# Varying a minibinder against NinB

The target is the NinB protein from Rhodanobacteraceae.

Target sequence: MTQTFTLNAGGVERADVMASAVRFIAGLPGSKSWKVEIKESRKGRTLDQNAALWAVAYPPLREATGHSVEDLHEYFCGEYFGWTEYEVMGNPRSRPIRTTTTGEDGKRDLIDARTFSDFYATVQRIAAGMGVIIPDPDPFHGDAGRWAA

Starting binder: SEERIKKYLLRYFKILKEPYEERKKSENLSEEDLEYIEDIRFALQYLLKLYEKYLPNSEVDEEDQEMLDFLNQ

Backbone model:
């Protein structure tokens, strides 16, 4: 079992979490060998990027096309990552090689923040070609009063 | 204007609410179903974050309250 402490950027409880992590490490039995792994947490950023995809990008496309957000997601994943071909009962079928959150093996595997940004921009570009304007993930930022007026 | 921001957020809330509730009614939820439900739940929370960021002092009308009640359950 692995114990995890997340030090969120700008979090009000960051100092308390740090103290808890130090206390935990200090309490580990000296009779055993321990591995301490430290890595950059990308969970908040990539989770926000994924949330924006579903909340900001797909709804305008659903309104314009009538396709479900599920079908839109499948389409864009297949166009972005590629399609894999297979057969069911002799009928050819396709599915995306992977999605933004599910790897080729079917397990949860979020693409990194740079790739999320490129994926979102690709959806925006394709939508623009259909006459659909998808705003950036924070749709009211900057000129919010101007857009909202 | 706050009016346009509210209309935007309420419209997209309704679009996301439907598939969220429909998928949750399924009797036998697969892991793929649960992951999809979670993705939409995070998307709904993203709309709440936008509401709180851009409408912190606006008057809450009946439709706003319905959305907020749903998101806080």
């Amino acid at each position: 079992m692995t114990q995890t402490f997340t030090l969120n950027a700008g979090g009000v409880e960051r100092a308390d979490v740090m103290a808890s992590a130090v206390r935990f490490i200090a309490g580990l039995p000296g009779s055993k060998s321990w591995k301490v792994e430290i890595k950059e947490s990308r969970k908040g950023r990539t989770l926000d990027q994924n949330a924006a995809l579903w909340a900001v990008a797909y709804p305008p496309l659903r309104e314009a096309t009538g396709h479900s957000v599920e079908d839109l997601h499948e389409y864009f994943c297949g166009e972005y990552f590629g399609w894999t071909e297979y057969e069911v009962m002799g009928n050819p079928r396709s599915r995306p090689i992977r999605t933004t959150t599910t790897g080729e093996d079917g397990k949860r595997d979020l693409i990194d923040a740079r790739t999320f940004s490129d994926f979102y921009a690709t959806v925006q570009r394709i939508a623009a070609g259909m006459g659909v304007i998808i705003p950036d993930p924070d749709p009211f930022h900057g000129d919010a009063g101007r857009w909202a007026a | 204007s706050e009016e346009r921001i509210k209309k935007y957020l309420l419209r997209y809330f309704k679009i996301l609410k439907e598939p969220y509730e429909e998928r949750k009614k399924s009797e036998n939820l697969s892991e793929e179903d649960l992951e999809y439900i979670e993705d939409i739940r995070f998307a709904l929370q993203y709309l709440l974050k936008l509401y709180e960021k851009y409408l912190p002092n606006s008057e809450v009308d009946e439709e706003d309250q319905e959305m907020l009640d749903f998101l806080n359950q």

Every structure and outcome here reflects a computational prediction of the interface, not a laboratory measurement.

## 1. I15D

As long as I15D is included, the binder is predicted to fall far short of the running best, here the starting design. Ile15, in the binder's first helix, rests against the target's Pro59 and Glu63. Aspartate forms a salt bridge with target Arg62, but it gives up that packing and brings a negative charge close to Glu63. These costs probably outweigh the new ion pair.

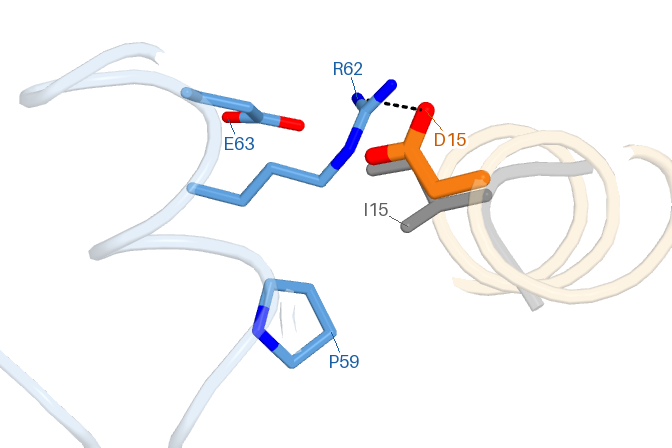
I15D beside target Pro59, Arg62 and Glu63, with the old side chain gray, the new one orange and target residues blue. In every panel, a dashed line is a polar contact in that particular model; the text goes by what most predictions agree on, which may be fewer bonds.

## 2. P19Y+E35W

The short version for P19Y+E35W: likely no change in binding. The binder's Pro19 (first helix) and Glu35 (second helix) only graze the target. Tyr19 reaches target Val69 and Glu70, hydrogen bonding to the latter, while Trp35 lies against target Lys107 and Arg108. The added contacts bring no evident benefit, and the pair is not carried forward.

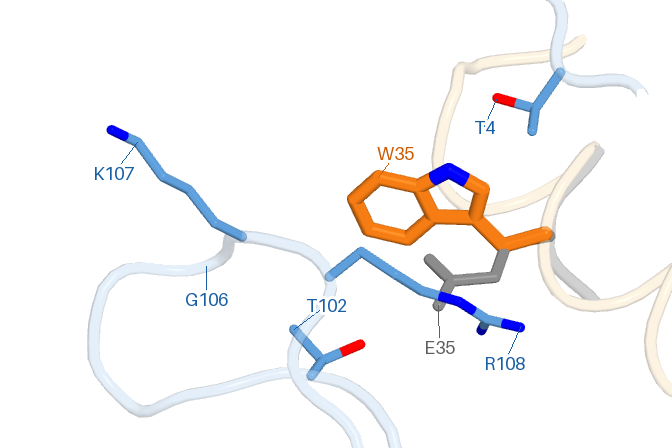
E35W near target Thr102, Lys107 and Arg108, with the old binder superimposed on the new pose.

## 3. Y54R

Engineered into the running best, Y54R greatly loosens predicted binding. Tyr54, in the binder's second helix, nestles against a target loop at Asp138, Phe140 and Ala144, hydrogen bonding to Asp138 and the backbone of His141. Arginine could in principle pair with Asp138, yet it merely brushes Phe140. The site seems to need the shape and hydroxyl of tyrosine more than a complementary charge.

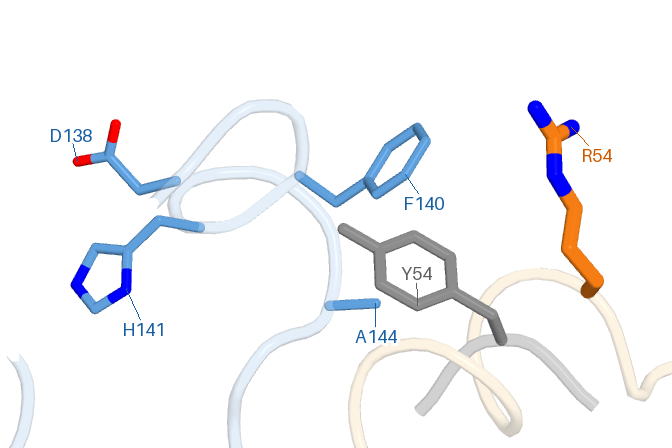
Y54R beside target Asp138, Phe140, His141 and Ala144.

## 4. Y12Q+R23N

According to the prediction, the Y12Q+R23N variant binds about as well as the running best. Both changes lie in the binder's first helix. Tyr12 covers target Pro59 and Pro60, whereas glutamine keeps Pro59 and hydrogen bonds to the backbone of target Ala55. Asn23 loses arginine's salt bridge to target Glu70 and finds no lasting partner. Neither original side chain appears essential, although a gain could be masking a loss.

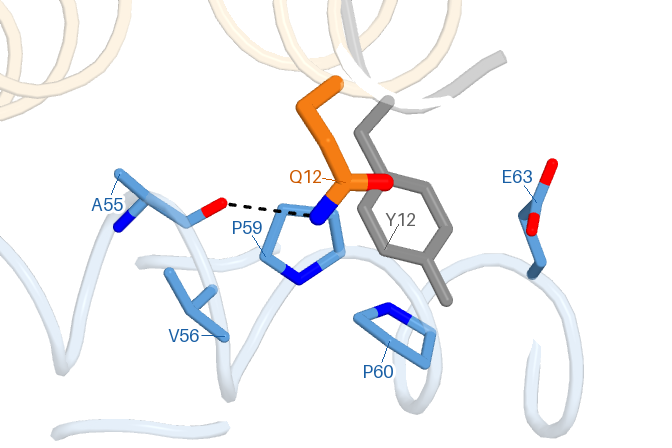
Y12Q near target Ala55, Pro59 and Pro60.

## 5. Y8H

Y8H in the binder: likely on par with the running best. Tyr8, in the first helix, touches target Pro139 and Phe140. The smaller histidine retains only Phe140, suggesting that either ring serves adequately here. Tyrosine stays.

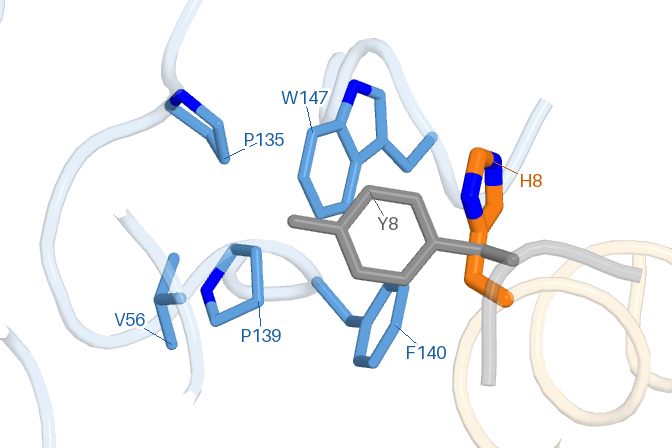
Y8H near target Pro139 and Phe140.

## 6. L50A

Under L50A, the predicted affinity of this binder drops sharply. Leu50, in the second helix, provides a nonpolar surface for target Pro139. With alanine, the binder can no longer be placed reliably on the target. Shortening the side chain plausibly leaves a gap in hydrophobic packing that supports the wider interface.

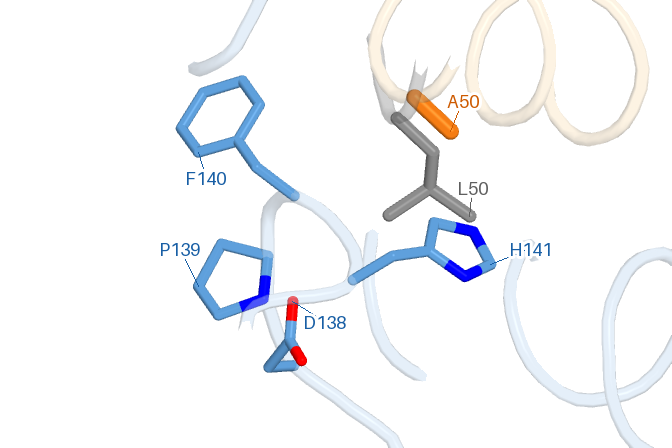
L50A beside target Pro139 and its loop neighbors Asp138, Phe140 and His141.

## 7. Y46P

With Y46P included, the binder is expected to underperform the running best by a wide margin. Binder Tyr46 lies across target Ala51, Ala52, Ala55 and Val56 and hydrogen bonds to the backbone of Pro137, bridging a target helix and loop. The proline variant has no dependable modelled position. Proline removes the ring and hydroxyl and also tends to break helices, so damage to the binder's second helix may contribute.

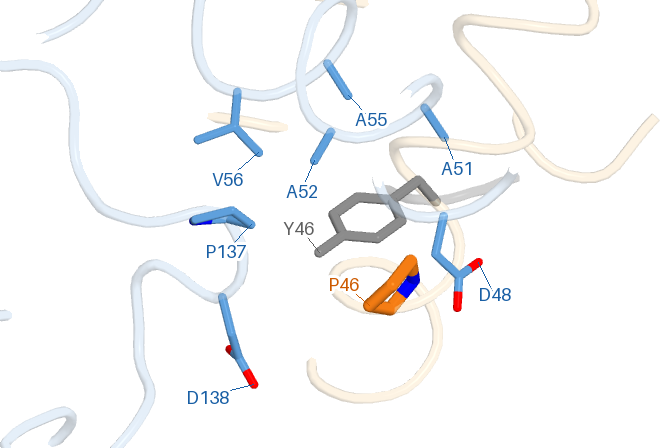
Y46P near target Ala51, Ala52, Ala55, Val56 and Pro137, with the variant superimposed on the earlier design's pose.

## 8. R23K

The short version for R23K: binding likely stays the same. Lysine at binder position 23 keeps arginine's positive charge and its salt bridge to target Glu70. The two appear interchangeable, and arginine remains.

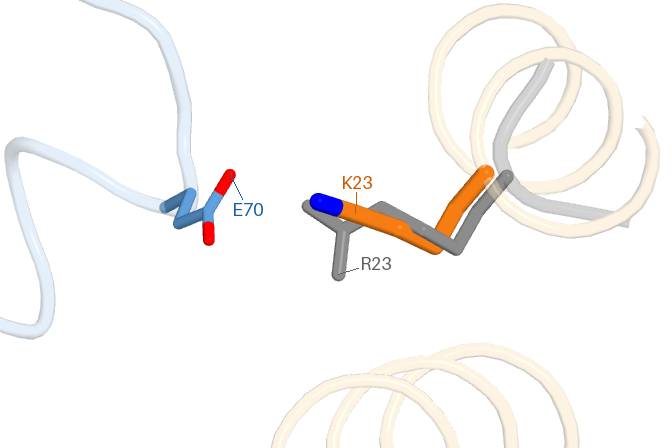
R23K beside target Glu70.

## 9. I5M+D39N

Introduced into the running best, I5M+D39N tightens predicted binding. In the binder's first helix, Ile5 contacts target Phe140, and the longer, flexible methionine reaches Trp147 as well. In the second helix, Asn39 sheds aspartate's charge while keeping its hydrogen bond to target Asn50 and its contact with target Trp54. Binder Arg4 also settles against Trp147, and binder Glu35 gains a hydrogen bond to target Thr101.

Fuller coverage of the aromatic residues could help, as could a neutral group beside Trp54, but the two effects cannot be separated. Both changes enter the running best.

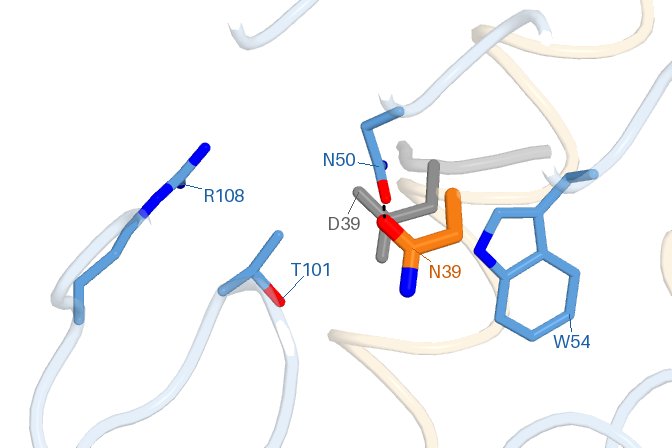
D39N near target Asn50, Trp54, Thr101 and Arg108.

## 10. E35S+Y46M

The prediction has the E35S+Y46M variant binding far more weakly than the running best. Binder Glu35 now hydrogen bonds to target Thr101 and Thr102, which serine may be too short to reach. Methionine at binder position 46 is nonpolar but lacks the flat ring and the hydroxyl that meets the backbone of target Pro137. No trustworthy arrangement of the complex emerges. Losing Tyr46 is a reasonable suspect, given the proline result, but this variant does not isolate it.

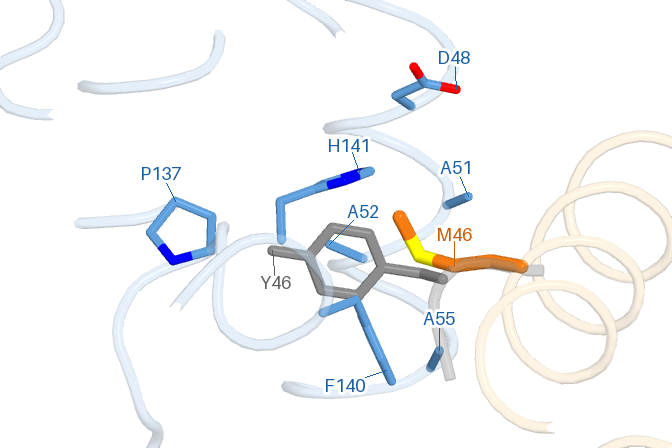
Y46M near target Ala51, Ala52, Ala55 and Pro137.

## 11. A43G

A43G in the binder: likely a match for the running best. Ala43, in the second helix, sits against target Trp54 and Ala55. Glycine makes only glancing contact there, while neighboring binder Phe42 picks up target Ala51, perhaps compensating. The methyl group seems dispensable, though alanine is retained.

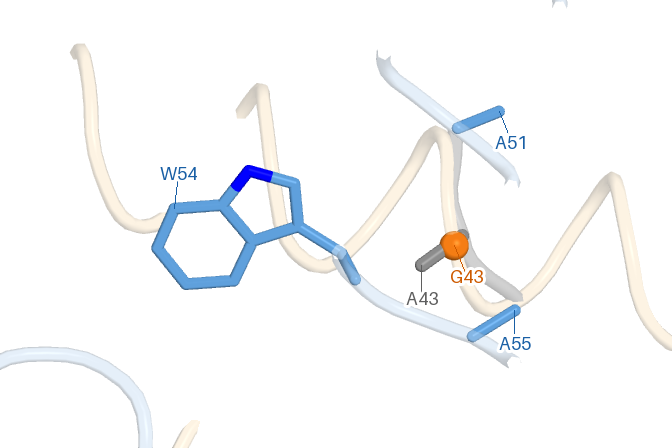
A43G facing target Ala51, Trp54 and Ala55.

## 12. Y12A

Under Y12A, the computed affinity moves upward. Alanine at binder position 12 keeps target Pro59 but lets go of Pro60. One helical turn away, binder Tyr8 leaves target Pro139, meets Pro135 and hydrogen bonds to the backbone of target Val56. Removing bulk may let Tyr8 settle more favorably; the medium-sized glutamine, tried only alongside R23N, showed no such shift. Y12A joins the running best.

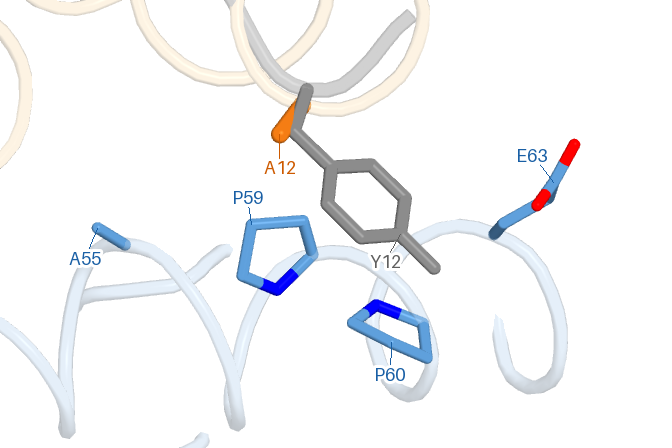
Y12A near target Ala55, Pro59, Pro60 and Glu63.

## 13. I40L

As long as I40L is included, the binder is predicted to outbind the running best. Isoleucine and leucine at this position in the second helix both lean on target Trp54, so the contacts do not explain the gain. Leucine may fit the ring better or favor the helix more. The change is carried forward.

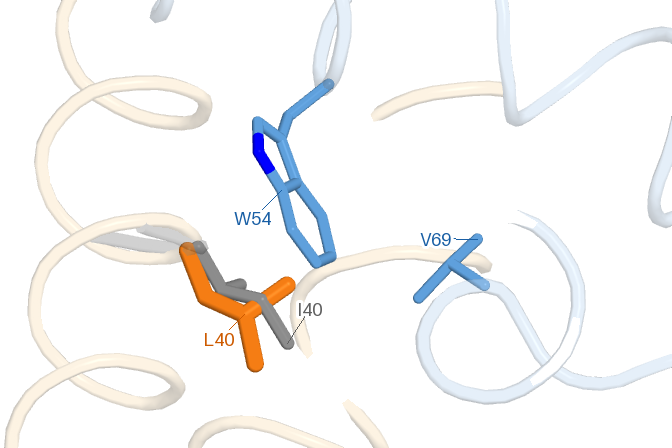
I40L beside target Trp54 and Val69.

## 14. R11K

The short version for R11K: likely no difference in binding. Arg11, in the binder's first helix, forms a salt bridge with target Glu63 in the starting design but hardly reaches it in the running best. Lysine restores the bridge, while binder Ser1 loses a backbone hydrogen bond to target Trp147. The ion pair seems to offer little net advantage, and arginine stays.

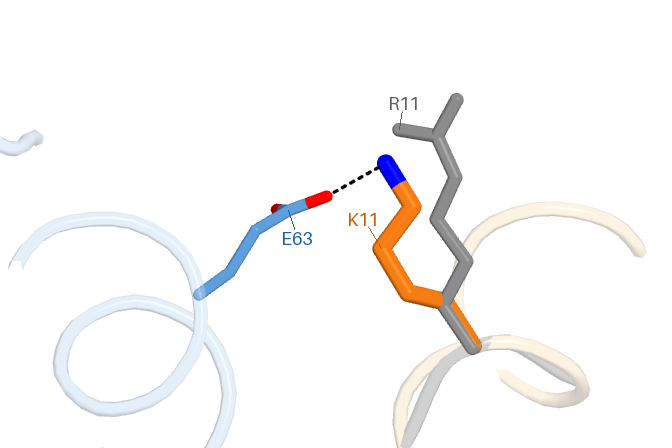
R11K beside target Glu63.

## 15. A43R

Built into the running best, A43R severely weakens predicted binding. Binder Ala43 fits closely against target Trp54 and Ala55, and with arginine the binder's placement becomes uncertain. Since glycine is tolerated, the likely problem is forcing a long, charged side chain into a tight, nonpolar space.

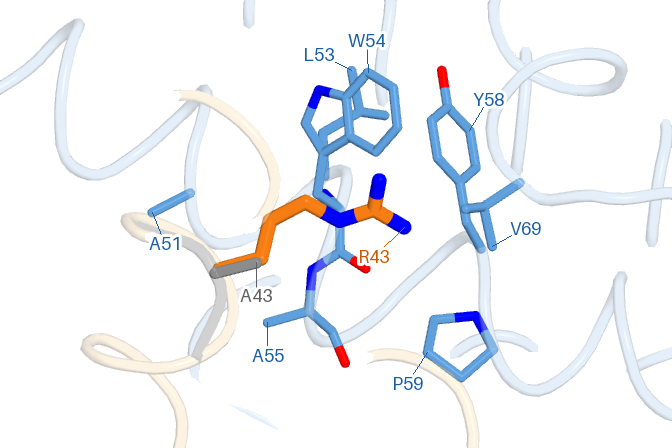
A43R near target Ala51, Trp54, Ala55 and Pro59, with the variant superimposed on the earlier design's pose.

## 16. L16K

According to the prediction, the L16K variant binds much worse than the running best. Leu16, in the binder's first helix, now rests on target Pro59. Lysine instead runs along target Trp54 and Ala55 and hydrogen bonds to the Trp54 backbone. That bond probably cannot repay the cost of drawing a charge out of water into hydrophobic surroundings.

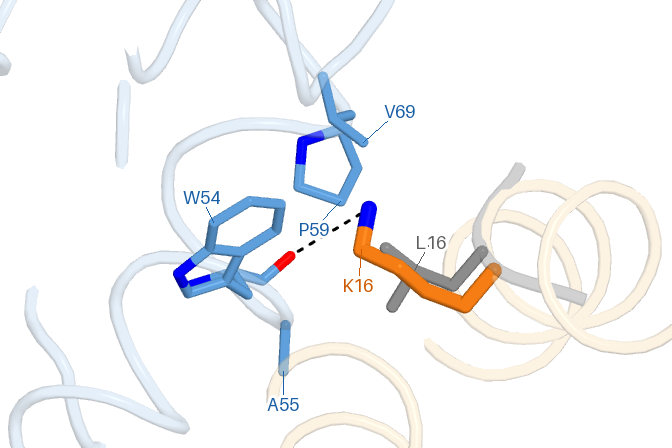
L16K near target Trp54, Ala55 and Pro59.

## 17. Y54L

Y54L in the binder: likely a poorer binder than the running best. Leucine cannot reproduce tyrosine's hydrogen bonds to target Asp138 and the His141 backbone, and it makes no consistent contact with the target. Binder Met5 also loses target Phe140, and binder Ser1 and Arg4 lose Trp147. Together with Y54R, this suggests that neither hydrophobicity nor positive charge replaces the hydroxyl-bearing ring.

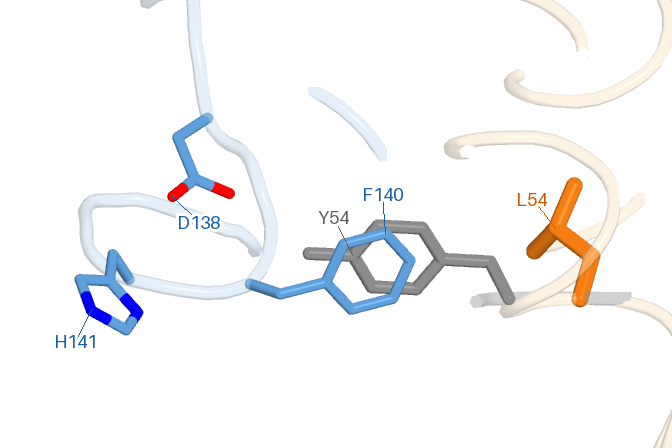
Y54L beside target Asp138, Phe140 and His141.

## What the target favors

The best design overall carries I5M+Y12A+D39N+I40L. It has a confidently modelled interface and is predicted to bind far better than the starting design.

Final binder: SEERMKKYLLRAFKILKEPYEERKKSENLSEEDLEYIENLRFALQYLLKLYEKYLPNSEVDEEDQEMLDFLNQ

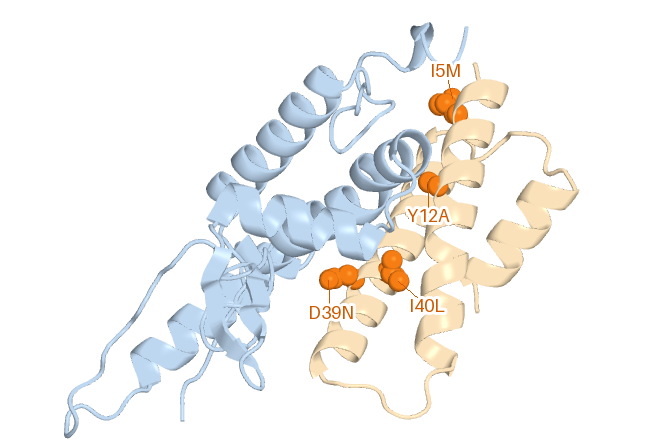
The final complex, with the target pale blue, the binder pale orange and side chains that differ from the start shown as orange spheres.

The predictions favor a largely hydrophobic interface with well-placed hydrogen bonds. On the binder's second helix, Tyr46, Leu50 and Tyr54 appear to carry it: the first spans the target's Ala51–Val56 surface and Pro137, the second covers Pro139, and the third engages Asp138, Phe140 and His141. Against target Trp54, the preferred binder residues are leucine at 40 and a very small residue at 43.

On the first helix, the predictions favor nonpolar Ile15 and Leu16 and a small Ala12 around target Pro59, with a ring at binder position 8 beside target Phe140. Binder Met5 and Asn39 are favored as a pair. The salt bridges from binder positions 11 and 23 appear secondary.

The predictions argue against charge at binder positions 15 and 16, a bulky charged residue at 43, trimming Leu50 and replacing Tyr46 or Tyr54. A new salt bridge or hydrogen bond does not appear to make up for disrupting this packing.